The target, a DNA replication complex GINS family protein from Thermoprotei: MSYSEILKVFEAELESDKLQVIDFTFYTKSREYLSKLLKKASEASSDVEKSLYLKEAKLVSTLLEKIFLLRMSKMLDMLFRGEVEKAEKNLAKEEVEFMKYLSNFLERLRTVESSKTVKPPGKLMGLLVRFKKPYSRLILENGSVMGPFHTGDIAYLPRKNAVELSKNDIVDIIA

The starting design, a 79-residue minibinder: SSREVRRLFRELRELIEELREQARRKVFSRELVDEVLDVVDELYELVKDGDLGDLSEFPLIYQDVVRAYREWDAAEKAA

Computed backbone of the complex, before any changes:
């Protein structure tokens, strides 16, 4: 994986309104490249070389976010058109998992319960948040551990945790 | 790409040649190195939101900067 290879993926996605085929391991290999740049920065013999490697790493990270968001918009369009199976052949590993989650959520919305039950489901009461400050480990009610988190991280937290952290100005609630 | 981005790419190429010239002549200026980094910083801030041409050119010139600086640094330490 190289910067040029990542850029070619971005170019192909940007220049078409259709979801492009990418390697199943694309994000894994791209994150390995990003880690390699960060390792080169940490091993750099001078502040000049360190600064240059860090700038390339930051640009690569920005490109990967742009690629994912652009592909996500196309994936959602295909999901709404009922073209999930068609889309699956074009997806990276992480995108298959994301599409599966979205498909299941939409199927739940189509499932109509009896009108005599009005209670909201207690199972998936979470909120998307963005961290405004670094935060260490978050211990959930079920004993699970999330984190540590860095400024700018996006996470899906149980509503109780999201609201509490928002009250303390640690996160912003996105949705 | 904007006129500003193309101007900065041109300026950076000129600065890279100055690094190589200093290495050959064994005349070293930290001010030149600082100027290179300032232009790289400015380019990065524009290129991250730039068009495909800008994004394509940045890693190529980045490689040239790293290579030229390594030669400059090695020549300075040998002097």
């Amino acid at each position: 994986m190289s910067y040029s290879e990542i850029l070619k993926v971005f170019e192909a996605e940007l220049e078409s309104d259709k979801l492009q085929v990418i390697d199943f391991t694309f994000y894994t290999k791209s994150r390995e490249y990003l880690s390699k740049l960060l390792k080169k920065a940490s091993e750099a013999s001078s502040d000049v070389e360190k600064s240059l490697y860090l700038k390339e790493a930051k640009l690569v990270s920005t490109l990967l976010e742009k690629i994912f968001l652009l592909r996500m918009s196309k994936m959602l369009d295909m999901l709404f058109r009922g073209e999930v199976e068609k889309a699956e052949k074009n997806l990276a590993k992480e995108e298959v998992e994301f599409m599966k989650y979205l498909s299941n959520f939409l199927e739940r919305l189509r499932t109509v319960e009896s009108s005599k039950t009005v209670k909201p489901p207690g199972k998936l009461m979470g909120l998307l948040v963005r961290f405004k400050k670094p935060y260490s480990r978050l211990i959930l009610e079920n004993g699970s551990v999330m984190g540590p988190f860095h400024t700018g991280d996006i996470a899906y937290l149980p509503r109780k945790n999201a609201v509490e952290l928002s009250k303390n100005d640690i996160v912003d609630i996105i949705a | 790409s904007s006129r500003e981005v193309r101007r900065l790419f041109r300026e950076l190429r000129e600065l890279i040649e100055e690094l190589r010239e200093q290495a050959r002549r064994k005349v070293f200026s930290r001010e030149l190195v600082d100027e290179v980094l300032d232009v790289v910083d400015e380019l990065y801030e524009l290129v991250k939101d730039g068009d495909l041409g800008d994004l394509s050119e940045f890693p190529l010139i980045y490689q040239d900067v790293v290579r030229a600086y390594r030669e400059w640094d090695a020549a300075e330490k040998a002097a």

The site was a helical surface of the target, where Leu7, Phe10, Leu52, Leu59 and Leu63 lay among charged residues such as Glu49, Lys55 and Lys66. The binder covered it with its second and third helices. All structures and outcomes here were computed, and none was measured in an assay.

The first mutant, K48M with F58M, was predicted to bind more tightly than the start and became the working design. Binder Lys48 had only grazed the surface, whereas Met48 packed against target Thr62, Leu63 and Lys66, perhaps relieving repulsion between lysines. Binder position 58 still touched target Leu59. Neither edit could be credited alone.

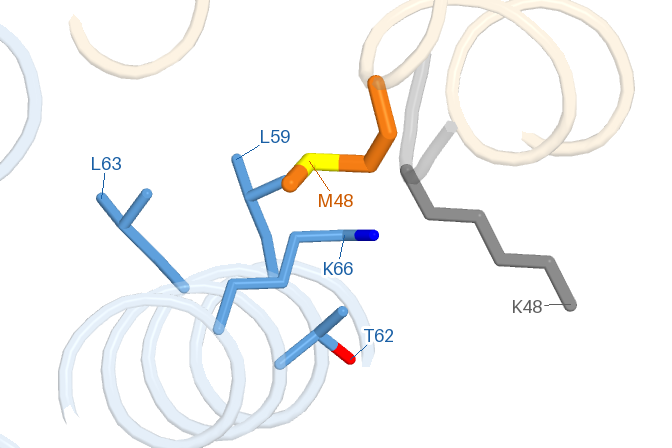
K48M, with the old side chain gray, the new one orange, and target Leu59, Thr62, Leu63 and Lys66 blue. Here and below, any dashes link polar atoms that lie close in one sampled model; the text follows the consensus of the predictions, so the two can differ.

With Y62W and A74E, predicted engagement fell below that of the working design. The bulkier ring still lay against target Lys55 and Glu56, but binder Tyr44 lost its hydrogen bond to target Thr62, and binder Met48 lost packing. Binder position 74 made no lasting contact in either form.

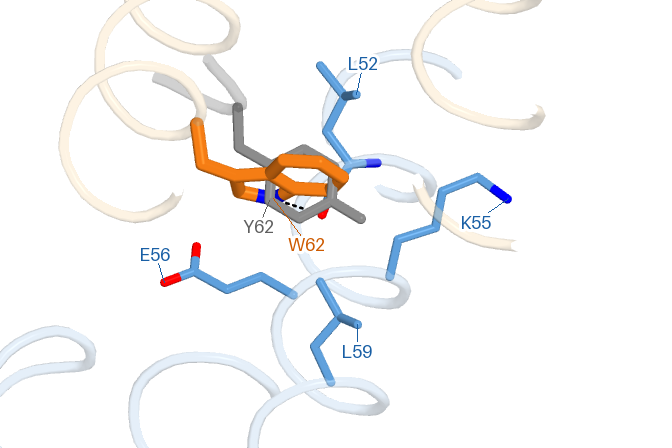
Y62W beside target Leu52, Lys55, Glu56 and Leu59.

Together, R30E, L55E and V66L were predicted to be detrimental. Binder Leu66 reached more of the target, and position 30 was peripheral. Glu55, however, gave up the leucine's packing against target Leu7 and Phe10 and its backbone hydrogen bond to target Tyr3, suggesting that a charge suited this nonpolar patch poorly.

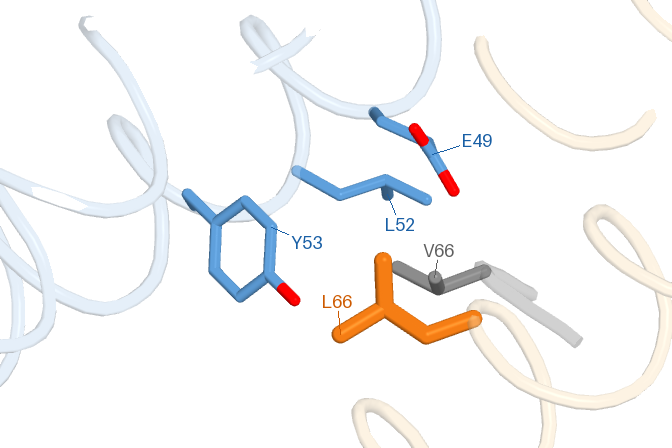
V66L beside target Glu49, Leu52 and Tyr53.

The mutant carrying L52D and D73K was predicted to bind far more loosely. Binder Leu52 had rested on target Phe10 and Glu11, while binder Asp73 had no steady partner. The mutant could not be placed reliably, so there were no new contacts to interpret.

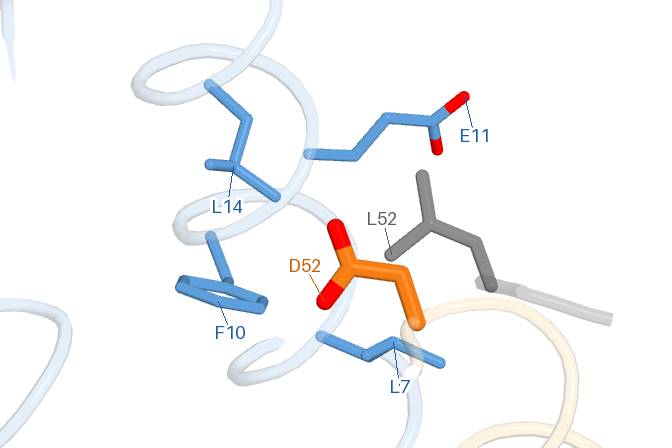
L52D laid onto the earlier pose, near target Leu7, Phe10, Glu11 and Leu14.

With L52D, M58F and D73K, predicted engagement improved greatly, and this became the working design. The binder shifted: its Leu37 moved from target Val48 and Leu52 to target Lys55, and its Pro59 gained packing against target Leu7 and a backbone hydrogen bond to target Tyr3. Neither new charge had a steady partner. Only binder Phe58 distinguished this mutant from the previous one. Like methionine, it touched target Leu59, but its rigid ring may have seated the helix better in this background.

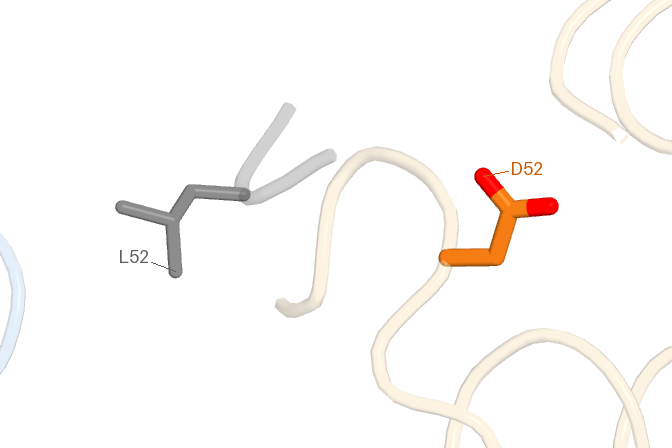
L52D, with the old binder laid onto the new pose.

The edits F58L, Y62F and Q63S were predicted to be neutral and were not kept. Binder Leu58 still met target Leu59. Hydrogen bonds from binder positions 62 and 63 to the target's Leu52 backbone and Ser4 disappeared, but added packing by binder Phe62 and Leu55 may have compensated.

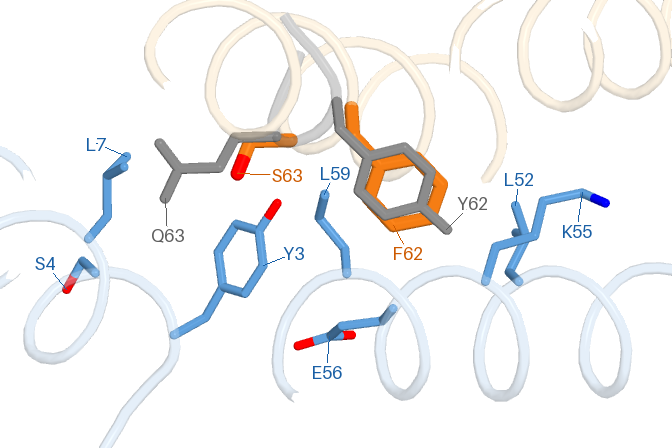
Y62F and Q63S near target Tyr3, Ser4, Leu52, Lys55, Glu56 and Leu59.

A mutant with L55H, L60T and V66Q was expected to bind far more loosely, and its placement was uncertain. Binder Leu55 and Leu60 had covered target Phe10 and Leu7, respectively, while binder Val66 had no stable contact. More polar side chains probably matched that patch badly.

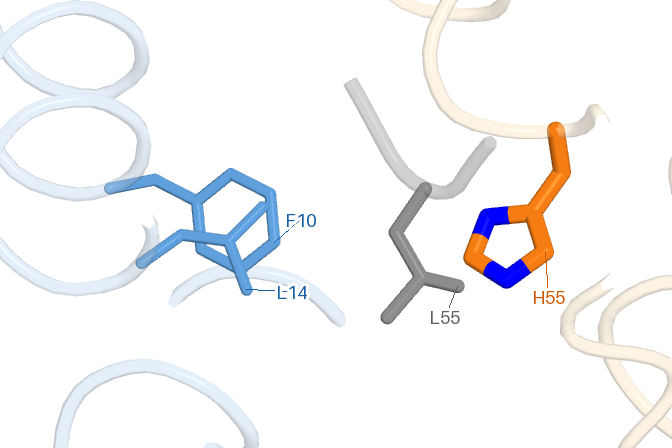
L55H laid onto the earlier pose, near target Phe10 and Leu14.

P59A alone improved predicted engagement and joined the working design. Alanine kept the backbone hydrogen bond to target Tyr3 and the contact with Leu7, but no longer reached target Leu59 or Leu63. Binder Met48 lost packing, while binder Asp52 settled against target Phe10 and Leu14 and formed a salt bridge with target Lys66. Proline fits poorly within helices, so its removal may have let this segment sit more favorably.

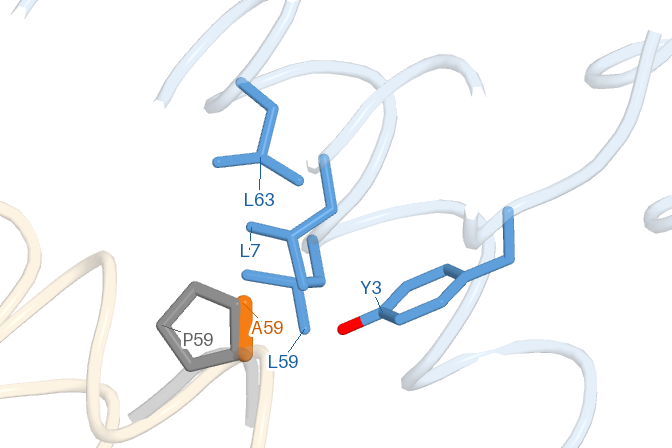
P59A among target Tyr3, Leu7, Leu59 and Leu63.

Applied to this design, E45F was predicted to be neutral and was set aside. A salt bridge to target Lys58 vanished and the ring found no lasting partner, suggesting that this ion pair contributed little.

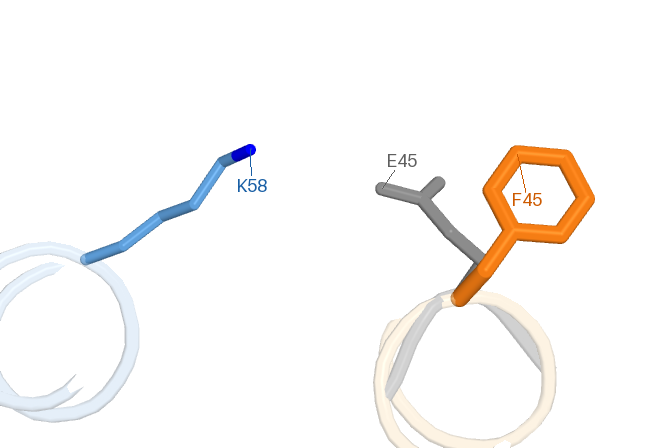
E45F beside target Lys58.

The mutant combining L55V, F58L and Y69I was predicted to bind much like the working design, which stayed unchanged. Binder Val55 kept target Phe10 and Lys66 but lost Thr62 and Leu63. Binder Leu58 and Ile69 still met target Leu59 and Leu52, respectively. Smaller hydrophobic groups apparently sufficed, perhaps helped by new contacts elsewhere.

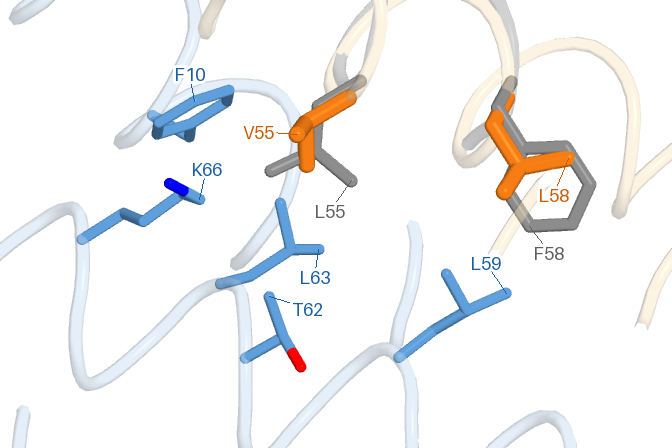
L55V and F58L against target Phe10, Leu59, Thr62, Leu63 and Lys66.

With L37R, L55Q and F58V, predicted engagement dropped sharply, and no dependable arrangement emerged. The original side chains had touched target Lys55, the Phe10 patch and Leu59, respectively. Charge repulsion, a buried polar group and lost bulk were all plausible causes.

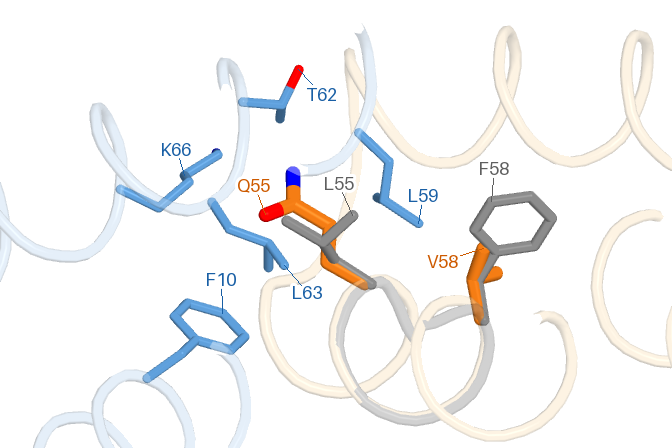
L55Q and F58V laid onto the earlier pose, near target Phe10, Leu59 and Leu63.

Y44F with S56L was predicted to be neutral and was not adopted. Binder Phe44 lost the hydrogen bond to target Thr62 but stayed against Lys58 and Leu59. Binder Leu56 traded a hydrogen bond to target Glu11 for broader packing that reached target Leu7 and Leu14. The gains and losses may have balanced.

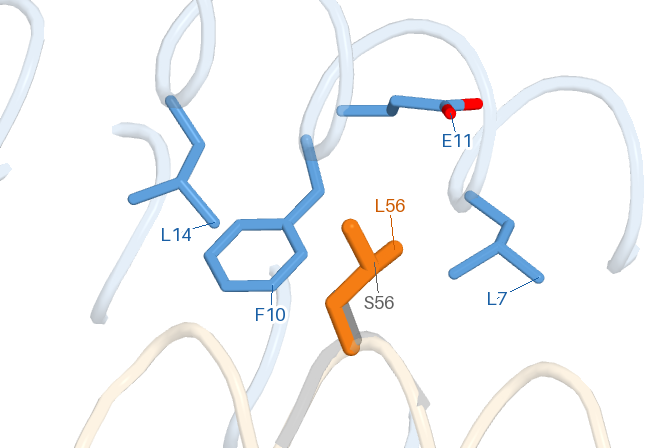
S56L beside target Leu7, Phe10, Glu11 and Leu14.

The mutant with L37E, L60F and R70H was predicted to bind more loosely. Binder Glu37 touched target Val48 instead of Lys55, and binder Phe60 remained on target Leu7. Histidine, shorter than arginine and mostly uncharged, lost the salt bridge to target Glu49 and the hydrogen bond to target Tyr53, a possible source of the decline.

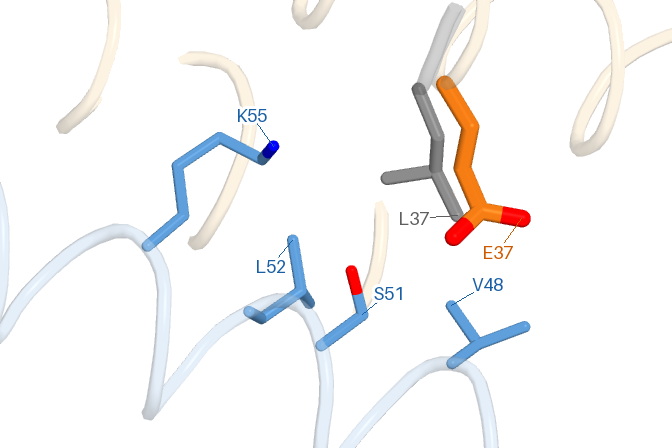
L37E near target Val48, Ser51, Leu52 and Lys55.

Y44P with L55I greatly reduced predicted engagement. Binder Tyr44 had engaged target Lys58, Leu59 and Thr62, whereas proline only brushed Lys58 and may have distorted the second helix. Binder Ile55 kept the same partners as the tolerated valine, making proline the likelier cause.

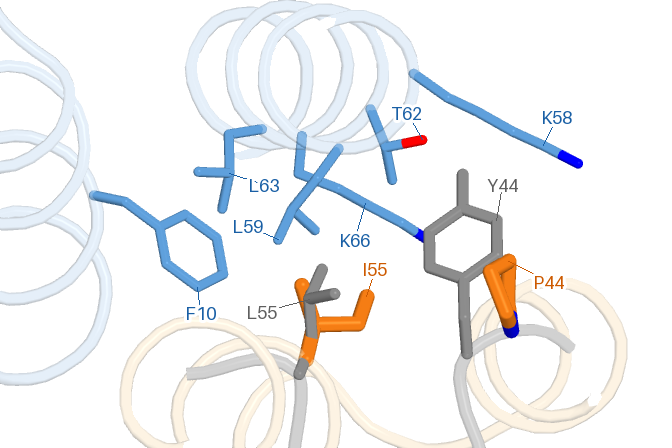
Y44P and L55I near target Phe10, Lys58, Leu59, Thr62 and Lys66.

L60I with Q63K was predicted to be neutral and was not retained. Binder Ile60 largely withdrew from target Leu7, while binder Lys63 reproduced the glutamine's packing against target Tyr3 and its hydrogen bond to target Ser4.

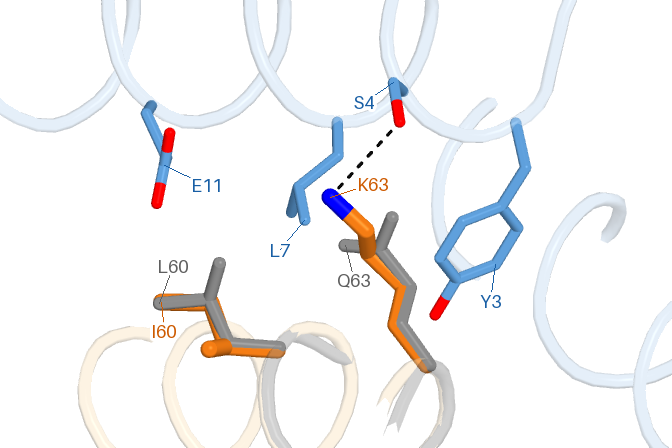
L60I and Q63K beside target Tyr3, Ser4, Leu7 and Glu11.

The reversion D52L was predicted to bind about as well as the working design, which stood. Leucine kept target Phe10 and Leu14 and replaced the salt bridge with packing against target Lys66 and Leu70, apparently an even exchange.

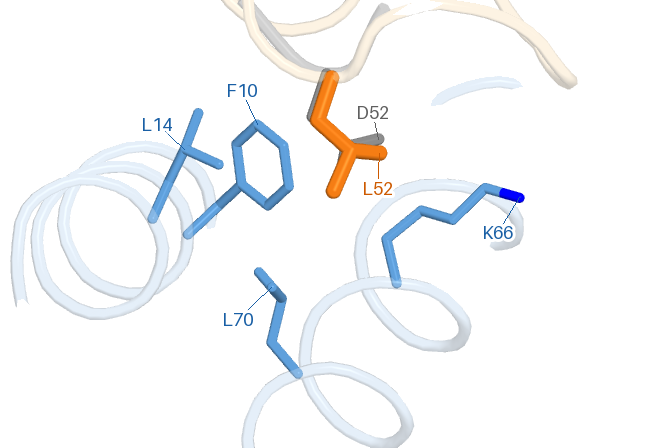
D52L among target Phe10, Leu14, Lys66 and Leu70.

The best design overall, predicted to bind far better than the start, carried K48M, L52D, P59A and D73K, with binder Phe58 restored: SSREVRRLFRELRELIEELREQARRKVFSRELVDEVLDVVDELYELVMDGDDGDLSEFALIYQDVVRAYREWKAAEKAA

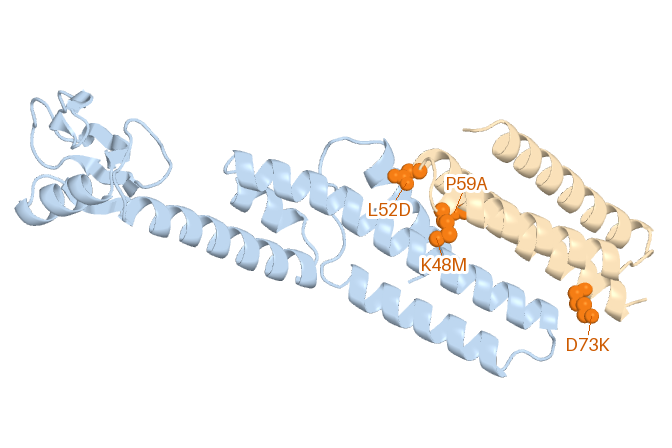
The final complex, with the target pale blue, the binder pale orange and side chains that differ from the start as orange spheres.

The predictions favored a hydrophobic center on regular helices. Binder position 55 called for a nonpolar side chain against target Phe10, and position 44 for an aromatic ring over target Lys58 and Leu59. At binder position 58, phenylalanine or leucine served against target Leu59, while methionine fared far worse alongside binder Asp52 and Lys73. Alanine was preferred to proline at binder position 59, beside target Tyr3 and Leu7.

Around that center, the predictions supported keeping binder Leu37 against target Lys55, tyrosine or phenylalanine at binder position 62, and binder Arg70 paired with target Glu49, though this evidence came from combined edits. Binder positions 45, 52, 56 and 63 accepted varied chemistry once the pose had shifted. The changes to avoid, also inferred from combined edits, were polar or charged residues at binder position 55 and proline at position 44.